The target is a bacterial AMP-binding protein.

Target sequence: MSDEERTQIMDVFNATAVRFPHDAGIHELFEEQTERSPDQTAVVFGNQSLTYRELNERSNSLARILQVQGVGPDKLVGLMVQRSVEMIVGLLAVLKAGGAYVPIDPEFPSSRIEYMMEDSKAAVLLTSRDLAEEHPCHANAIFLEDAALYQGESSNLQAIAGPDHLAYVIYTSGSTGNPKGVMLQHRSVLNFSLNQGCKSTLSNRGERPILEIT

Starting minibinder sequence: SETVAELFRNNPDALLGFIQAMLKNLIEEVEEAKEEMDEEEAEELEEGERYLMGQFRFFAEAIKEQNQ

Predicted complex (target, then binder):
Amino acid sequence: MSDEERTQIMDVFNATAVRFPHDAGIHELFEEQTERSPDQTAVVFGNQSLTYRELNERSNSLARILQVQGVGPDKLVGLMVQRSVEMIVGLLAVLKAGGAYVPIDPEFPSSRIEYMMEDSKAAVLLTSRDLAEEHPCHANAIFLEDAALYQGESSNLQAIAGPDHLAYVIYTSGSTGNPKGVMLQHRSVLNFSLNQGCKSTLSNRGERPILEIT
Amino acid sequence: SETVAELFRNNPDALLGFIQAMLKNLIEEVEEAKEEMDEEEAEELEEGERYLMGQFRFFAEAIKEQNQ
Repeated sequence: MSDEERTQIMDVFNATAVRFPHDAGIHELFEEQTERSPDQTAVVFGNQSLTYRELNERSNSLARILQVQGVGPDKLVGLMVQRSVEMIVGLLAVLKAGGAYVPIDPEFPSSRIEYMMEDSKAAVLLTSRDLAEEHPCHANAIFLEDAALYQGESSNLQAIAGPDHLAYVIYTSGSTGNPKGVMLQHRSVLNFSLNQGCKSTLSNRGERPILEIT
Repeated sequence: SETVAELFRNNPDALLGFIQAMLKNLIEEVEEAKEEMDEEEAEELEEGERYLMGQFRFFAEAIKEQNQ
């Protein structure tokens, strides 16, 4: 099942794949799209939707709040929310702030969630009020539904994270002891170069970078 | 040859490109980390990987749905 799910995800991306340039920051690509198509819908989930402008401005405003809270390269932010457009805003904001995120399953016991927040030393927990009431912990919580998060400075941020900085931390289940955070970097995200491996001959031959999963 | 900016201007969905890059990075980083683990530790890491992949799949589906 896990191998089948991984294959299905990669098959979806193979059908819509693009080459990821070596030197571009992920948020720079998003910011360029926003300039071209600000009022087009970027994401939809159920009756929730955000345009490119809305997604960019919300994630920029939240990213600046995260930076004020001390988020930056190799600093961690817990992300404990239900699947929603707010989850997408939160994820982009952590990365735009230059930080890394700790995905937290809200179905974990509260004691495990508290352990993960303390062990990771995450500066902030991005969550919702309902989940924070269910899982009280000592973390500095920020509630993604709060409109005040999105009323501040919303201009694009300068990229500050590089390939050797953390992108995400995965906690193990803890069946062999206490949960352990596995630290994962941006290393592969910025390895493509259109000028190095994507000269016109490679582009003319229709090569697909998605086949790099070997 | 196209510049980097020109290539991404011709891609109507930079968010899909972002998700693809993050998933590729996740898969490669997890495979590297597993090389230093026994089988039980590797299985626990894969469980966490699947959770994070599920979040990226949700993000990708939210983008794909708007392209109808």

None of these binders has been made or assayed; all structures and binding outcomes are computed predictions.

## Design 1: N11V+A62F

What does N11V+A62F do to the starting binder, the first parent sequence?

It is predicted to impair binding and is dropped. Binder A62 rests on target V43 and shares a backbone hydrogen bond with target V44. F62 gives up both to lean on target F45, and the binder shifts. The ring may be too bulky for such a close backbone approach, although N11V, which removes a faint contact with target R36, could also contribute.

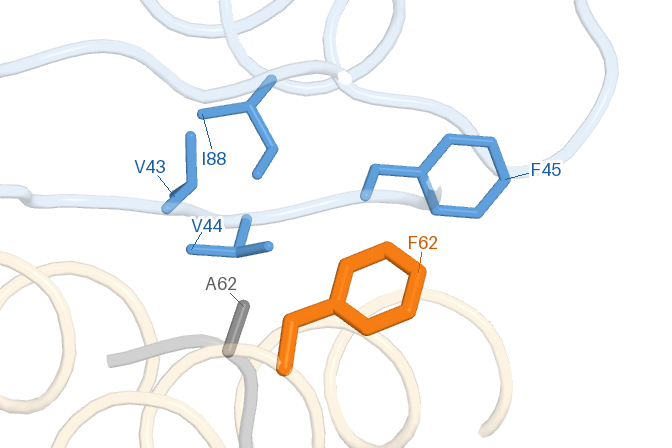
A62F near target V43, V44, F45 and I88, with the old side chain gray, the new one orange and target residues blue. Only one of the repeated predictions is pictured each time, with dashes for its possible hydrogen bonds; the text counts only contacts that most of the models share.

## Design 2: L45I+R57T

How does the binder respond to L45I+R57T in its third helix?

The pair is predicted to be neutral, and the parent sequence stays. Binder I45 covers target I170 and V182 just as leucine does, suggesting that this hydrophobic patch accepts either shape. R57T removes a positive charge from beside target R83, but any relief of repulsion brings no overall benefit.

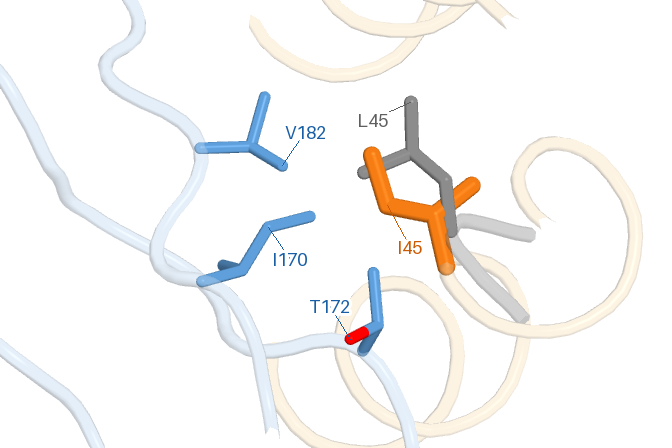
L45I beside target I170, T172 and V182.

## Design 3: K24V+L26P+E47D+Q66S

What follows from K24V+L26P+E47D+Q66S?

This design is a poorer predicted binder and is set aside. Its new contacts do not explain why: binder V24 meets target M10, F13 and F192, binder D47 forms a salt bridge with target R112, and binder S66 hydrogen-bonds to the backbone of target T41 and A42.

One suspect is P26, which places a helix-disrupting proline in the binder's second helix and loses a backbone hydrogen bond to target Y168. The binder also moves, but no single change can be blamed.

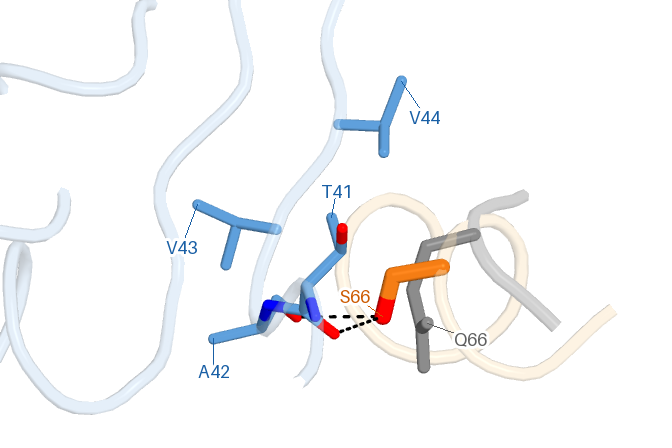
Q66S alongside target T41, A42, V43 and V44.

## Design 4: M22E+E29Q

What is the effect of M22E+E29Q in the second helix?

It is predicted to improve binding, and this design becomes the parent sequence. Binder M22 lies against target Y168 and bonds to it through the backbone, whereas E22 offers a side-chain hydrogen bond, a natural pairing of carboxylate and tyrosine hydroxyl. Binder Q29 sheds a charge while keeping the contacts with target L184 and Q185. Either change, or both, could account for the gain.

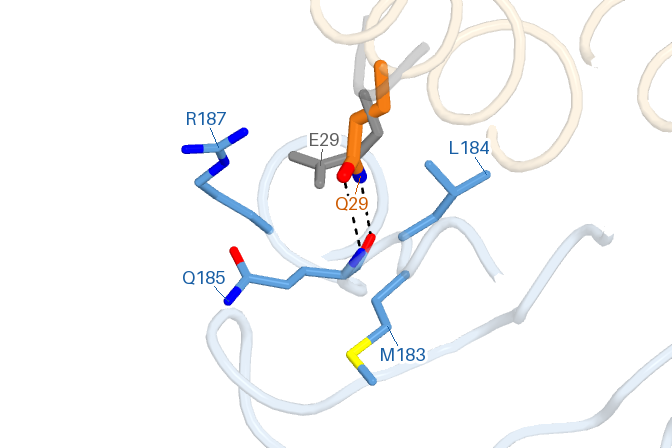
E29Q next to target M183, L184, Q185 and R187.

## Design 5: L26I

Does L26I, a swap between isomers in the second helix, matter?

It is predicted to be beneficial and joins the parent sequence. Binder L26 only grazes target I170 and L184 in the previous design, while I26 settles against target Y168 and L184. Elsewhere, binder Q55 gains a hydrogen bond to target Y101. This change comes alone, so it earns the credit; branching nearer the backbone probably fits the nonpolar surface more snugly.

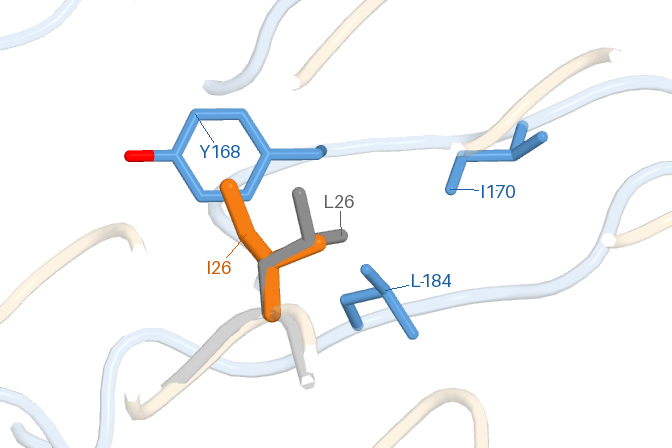
L26I among target Y168, I170 and L184.

## Design 6: E44A+L45H+F59Y+K64S

How does the third helix take E44A+L45H+F59Y+K64S?

The result is a far poorer predicted binder and is discarded. Binder A44 loses glutamate's hydrogen bonds to target S173 and G174. Binder H45 loses contact with target I170, binder Y59 trades target V43 and L92 for L91, and the binder repositions. Its residue 64 has no lasting contact before or after. Removing hydrogen bonds from a polar loop while adding polarity to hydrophobic patches plausibly explains the damage, though the shares are unknown.

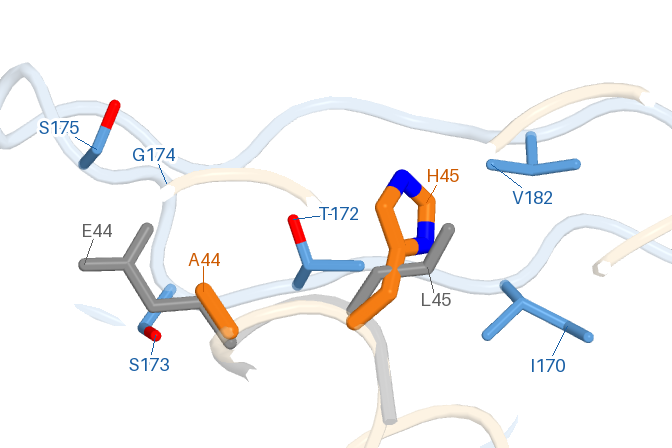
E44A+L45H with target I170, V182 and the loop from T172 to S175.

## Design 7: R9Q+F18D+M37S+F58I

What happens with R9Q+F18D+M37S+F58I?

The set is predicted to be strongly deleterious, so the parent sequence stands. The variant cannot be placed reliably on the target, leaving only the old contacts as clues. Binder F18 lies against target I26 and L95, where a charged aspartate would probably be costly. Binder F58 spans target F45, R83, S84, M87 and I88, a surface isoleucine may not cover. Binder R9, touching target V12 and R19, and M37, skimming target V182, may matter too.

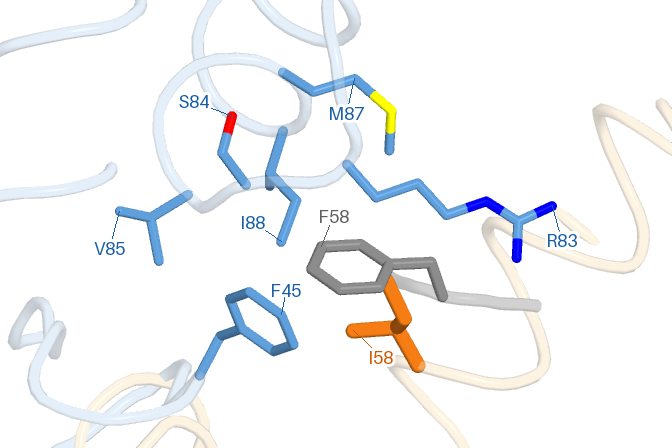
F58I laid onto the earlier design's pose, near target F45, R83, S84, M87 and I88.

## Design 8: F8M+E44Q+R50F+Q55V

Where does F8M+E44Q+R50F+Q55V lead?

It is predicted to impair binding and is not kept. Binder Q55 touches target M87 and hydrogen-bonds to target Y101; the shorter, nonpolar valine hardly reaches either. Binder Q44 still bonds to the target loop, but at S175 and T176 instead of S173 and G174. Binder positions 8 and 50 lose only marginal contacts. The missing bond at position 55 is a reasonable suspect, although the whole binder also shifts.

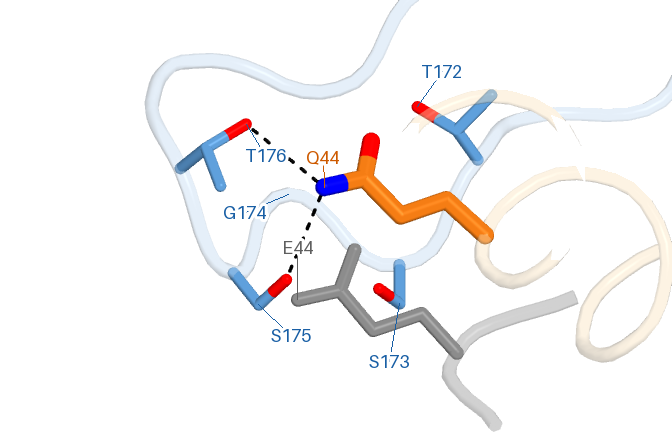
E44Q beside the target loop from T172 to T176.

## Design 9: F8L

What does F8L do in the first helix?

It is predicted to be neutral and is not carried forward. Binder F8 brushes target V12 and R19, whereas L8 sits against target E32, Q33 and R36, with a backbone hydrogen bond to R36. Meanwhile, binder A5 and R9 let go of target Q8 and V12. The helix seems to exchange one set of contacts for another of similar worth.

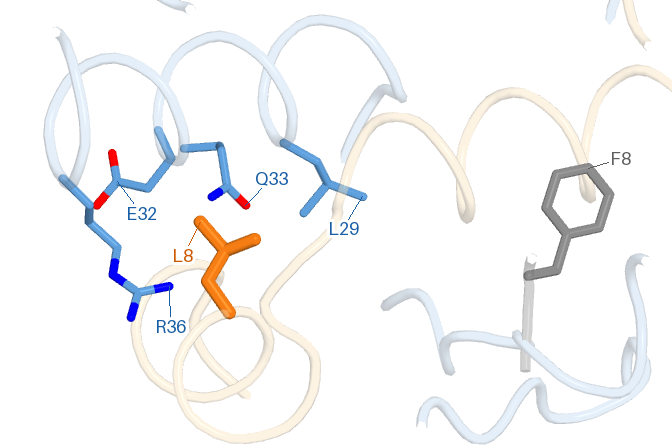
F8L near target L29, E32, Q33 and R36, with the old binder laid onto the new pose.

## Design 10: N10Q+A21L+Y51F+A60Y

How does N10Q+A21L+Y51F+A60Y compare with the parent sequence?

Predicted binding is about the same, and the changes are left behind. Binder L21 extends to target F13, F20 and S188, and binder Y60 hydrogen-bonds to target E5. Binder F51 loses tyrosine's bond to the backbone of target I104 but keeps its ring on target P103, I104 and D105. Binder position 10 remains unengaged. Added contacts need not mean better predicted binding.

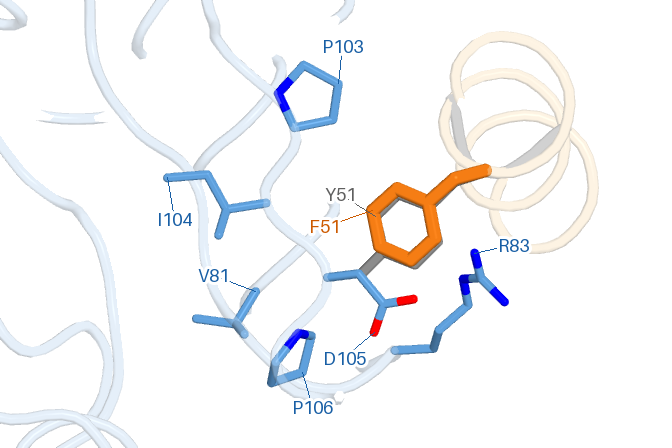
Y51F with target V81, R83 and the stretch from P103 to P106.

## Design 11: E65K

Does the charge reversal E65K make a difference?

It is predicted to be neutral, leaving the parent sequence in place. Neither glutamate nor lysine at this position in the binder's third helix holds a stable contact with the target, which probably explains the indifference to charge.

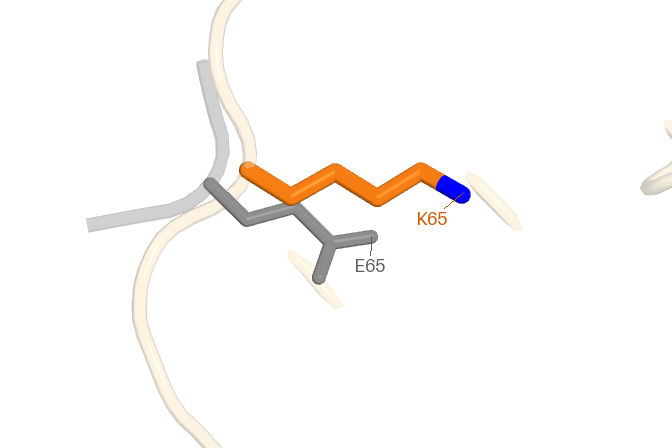
E65K, with no target residue near enough to be drawn.

## Design 12: Y51D

What comes of Y51D in the third helix?

It is predicted to be deleterious and is dropped. Binder Y51 lies across target P103, I104 and D105. Aspartate loses that packing and the hydrogen bond to the I104 backbone, and brings a negative charge close to target D105. Phenylalanine also lacks the bond yet appears tolerated in design 10, so the missing ring and charge repulsion are the likelier causes.

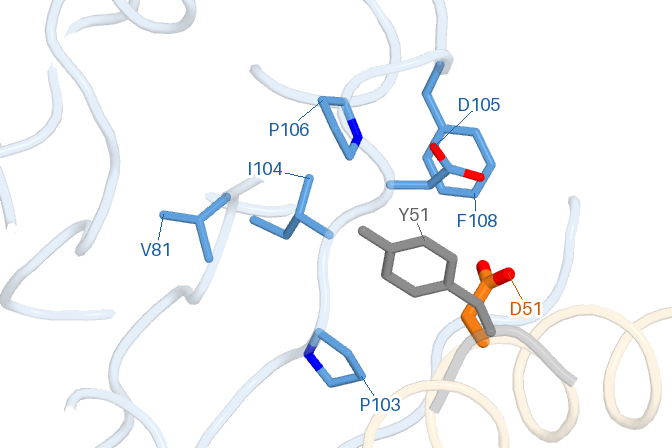
Y51D facing target P103, I104, D105, P106 and F108.

## Design 13: S1Q+E44D

How does S1Q+E44D fare?

It leaves predicted binding essentially unchanged and is not adopted. The binder's first residue has no persistent contact either way. Binder D44 keeps glutamate's hydrogen bond to target S173 and replaces the bond to target G174 with bonds to the side chain and backbone of target S175. The loop appears to accommodate either acid.

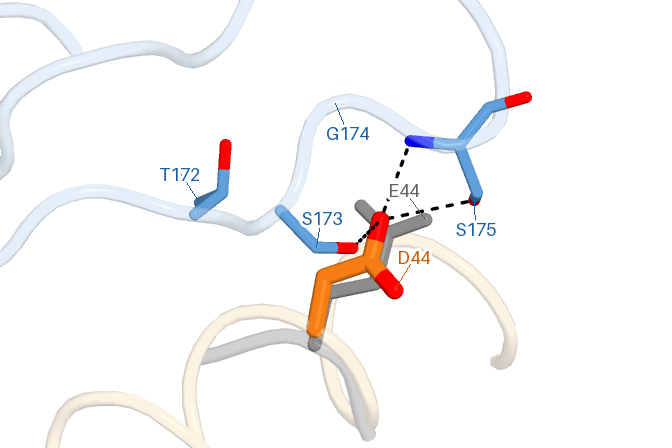
E44D beside target T172, S173, G174 and S175.

## Design 14: E44D+Q66A

What about the pairing E44D+Q66A?

It is predicted to be neutral, and the parent sequence is retained. Binder D44 again bonds to target S173 and S175. Binder A66 nestles against the target stretch from T41 to V44, where glutamine makes only glancing contact, while binder E46 comes near the like charge of target D3. These effects may be small or may cancel.

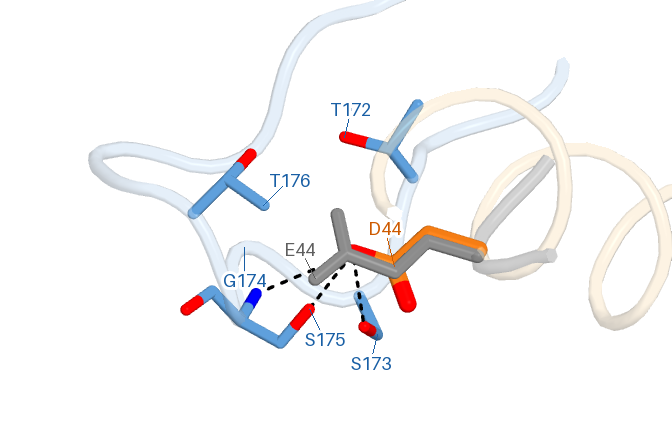
E44D with the target loop from T172 to T176.

## Design 15: A14G+E44D+Y51F+I63V

What does A14G+E44D+Y51F+I63V produce?

This design is a better predicted binder and becomes the parent sequence. Binder D44 bonds to target S173 and S175, and binder F51 covers target P103 to D105. Binder positions 14 and 63 touch the target only lightly, before and after. Elsewhere, binder L15 gains a backbone hydrogen bond to target Q33 and binder F18 reaches target L29, though binder N25 loses a bond to target H186.

E44D and Y51F have each appeared in neutral designs, which points toward A14G, I63V or the combination. Glycine may let the loop before the second helix settle more comfortably, but no design isolates it.

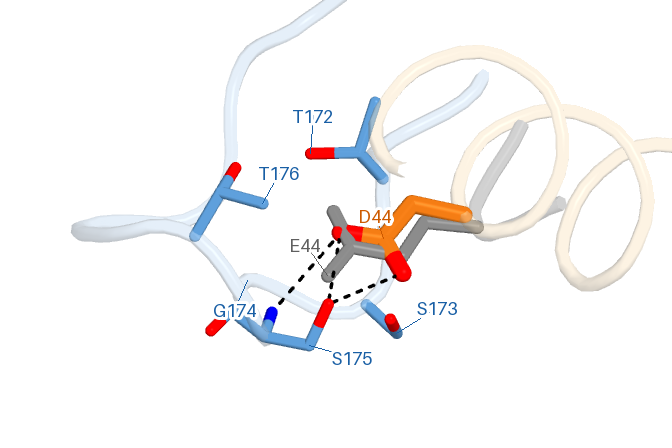
E44D near target T172, S173, G174, S175 and T176.

## Design 16: E32I+Q55E

How does E32I+Q55E affect the binder?

It is predicted to impair binding and is set aside. Binder E32 forms a salt bridge with target R187, which I32 exchanges for contact with target F192. Binder E55 keeps glutamine's contacts with target M87 and Y101 but carries a charge into fairly nonpolar surroundings. The lost salt bridge, the new charge or both could be responsible.

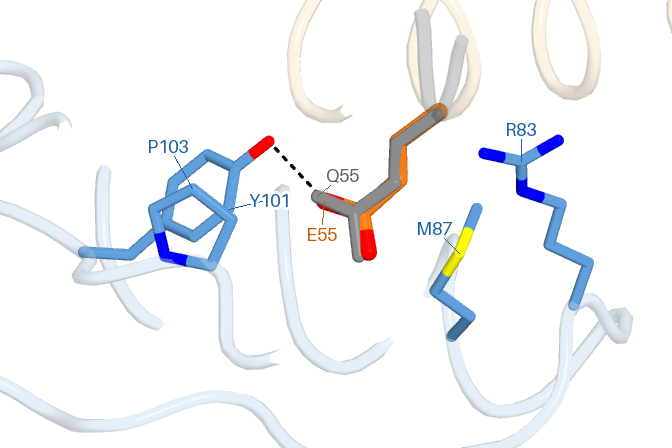
Q55E among target R83, M87, Y101 and P103.

## The resulting binder

Design 15 is the best overall and a far better predicted binder than the start. It carries A14G+M22E+L26I+E29Q+E44D+Y51F+I63V.

Final sequence: SETVAELFRNNPDGLLGFIQAELKNIIEQVEEAKEEMDEEEAEDLEEGERFLMGQFRFFAEAVKEQNQ

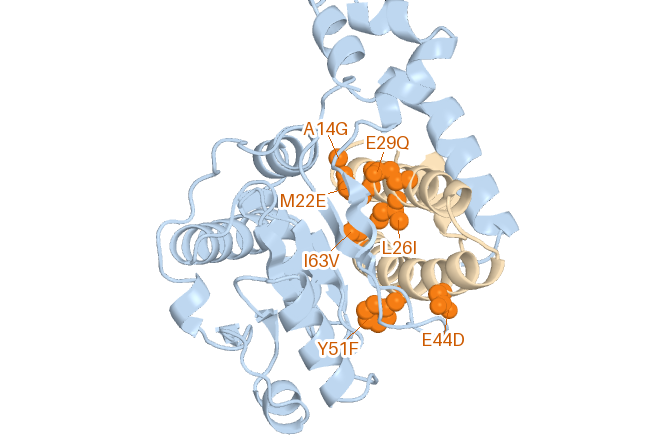
The whole final complex, with the target pale blue, the binder pale orange and side chains that differ from the start as orange spheres.

## What this target wants

The predictions favor a hydrophobic face built from the binder's second and third helices. Binder F18 covers target I26, L29 and L92; binder F58 and F59 gather around target I88; and binder L52 and F56 meet target Y168. Isoleucine at binder position 26, against target Y168 and L184, is the only change predicted to help on its own. Binder position 45 appears to accept leucine or isoleucine, and position 51 favors an aromatic ring, with or without a hydroxyl.

Around that face, the predictions favor matched polar partners: binder E22 with target Y168, binder Q29 with the backbone of target Q185, binder E32 with target R187, and binder Q55 with target Y101. An acid at binder position 44 suits the target loop around S173, and a small residue at binder position 62 seems to allow backbone pairing with target V44. Most of these preferences are inferred from changes made together.

The clearest thing to avoid is aspartate at binder position 51, beside target D105. With less certainty, the predictions also disfavor binders with proline at 26, polar groups at 18, 45 or 59, a smaller side chain at 58, a bulky ring at 62, a charge at 55, or nonpolar replacements at 32, 44 and 55.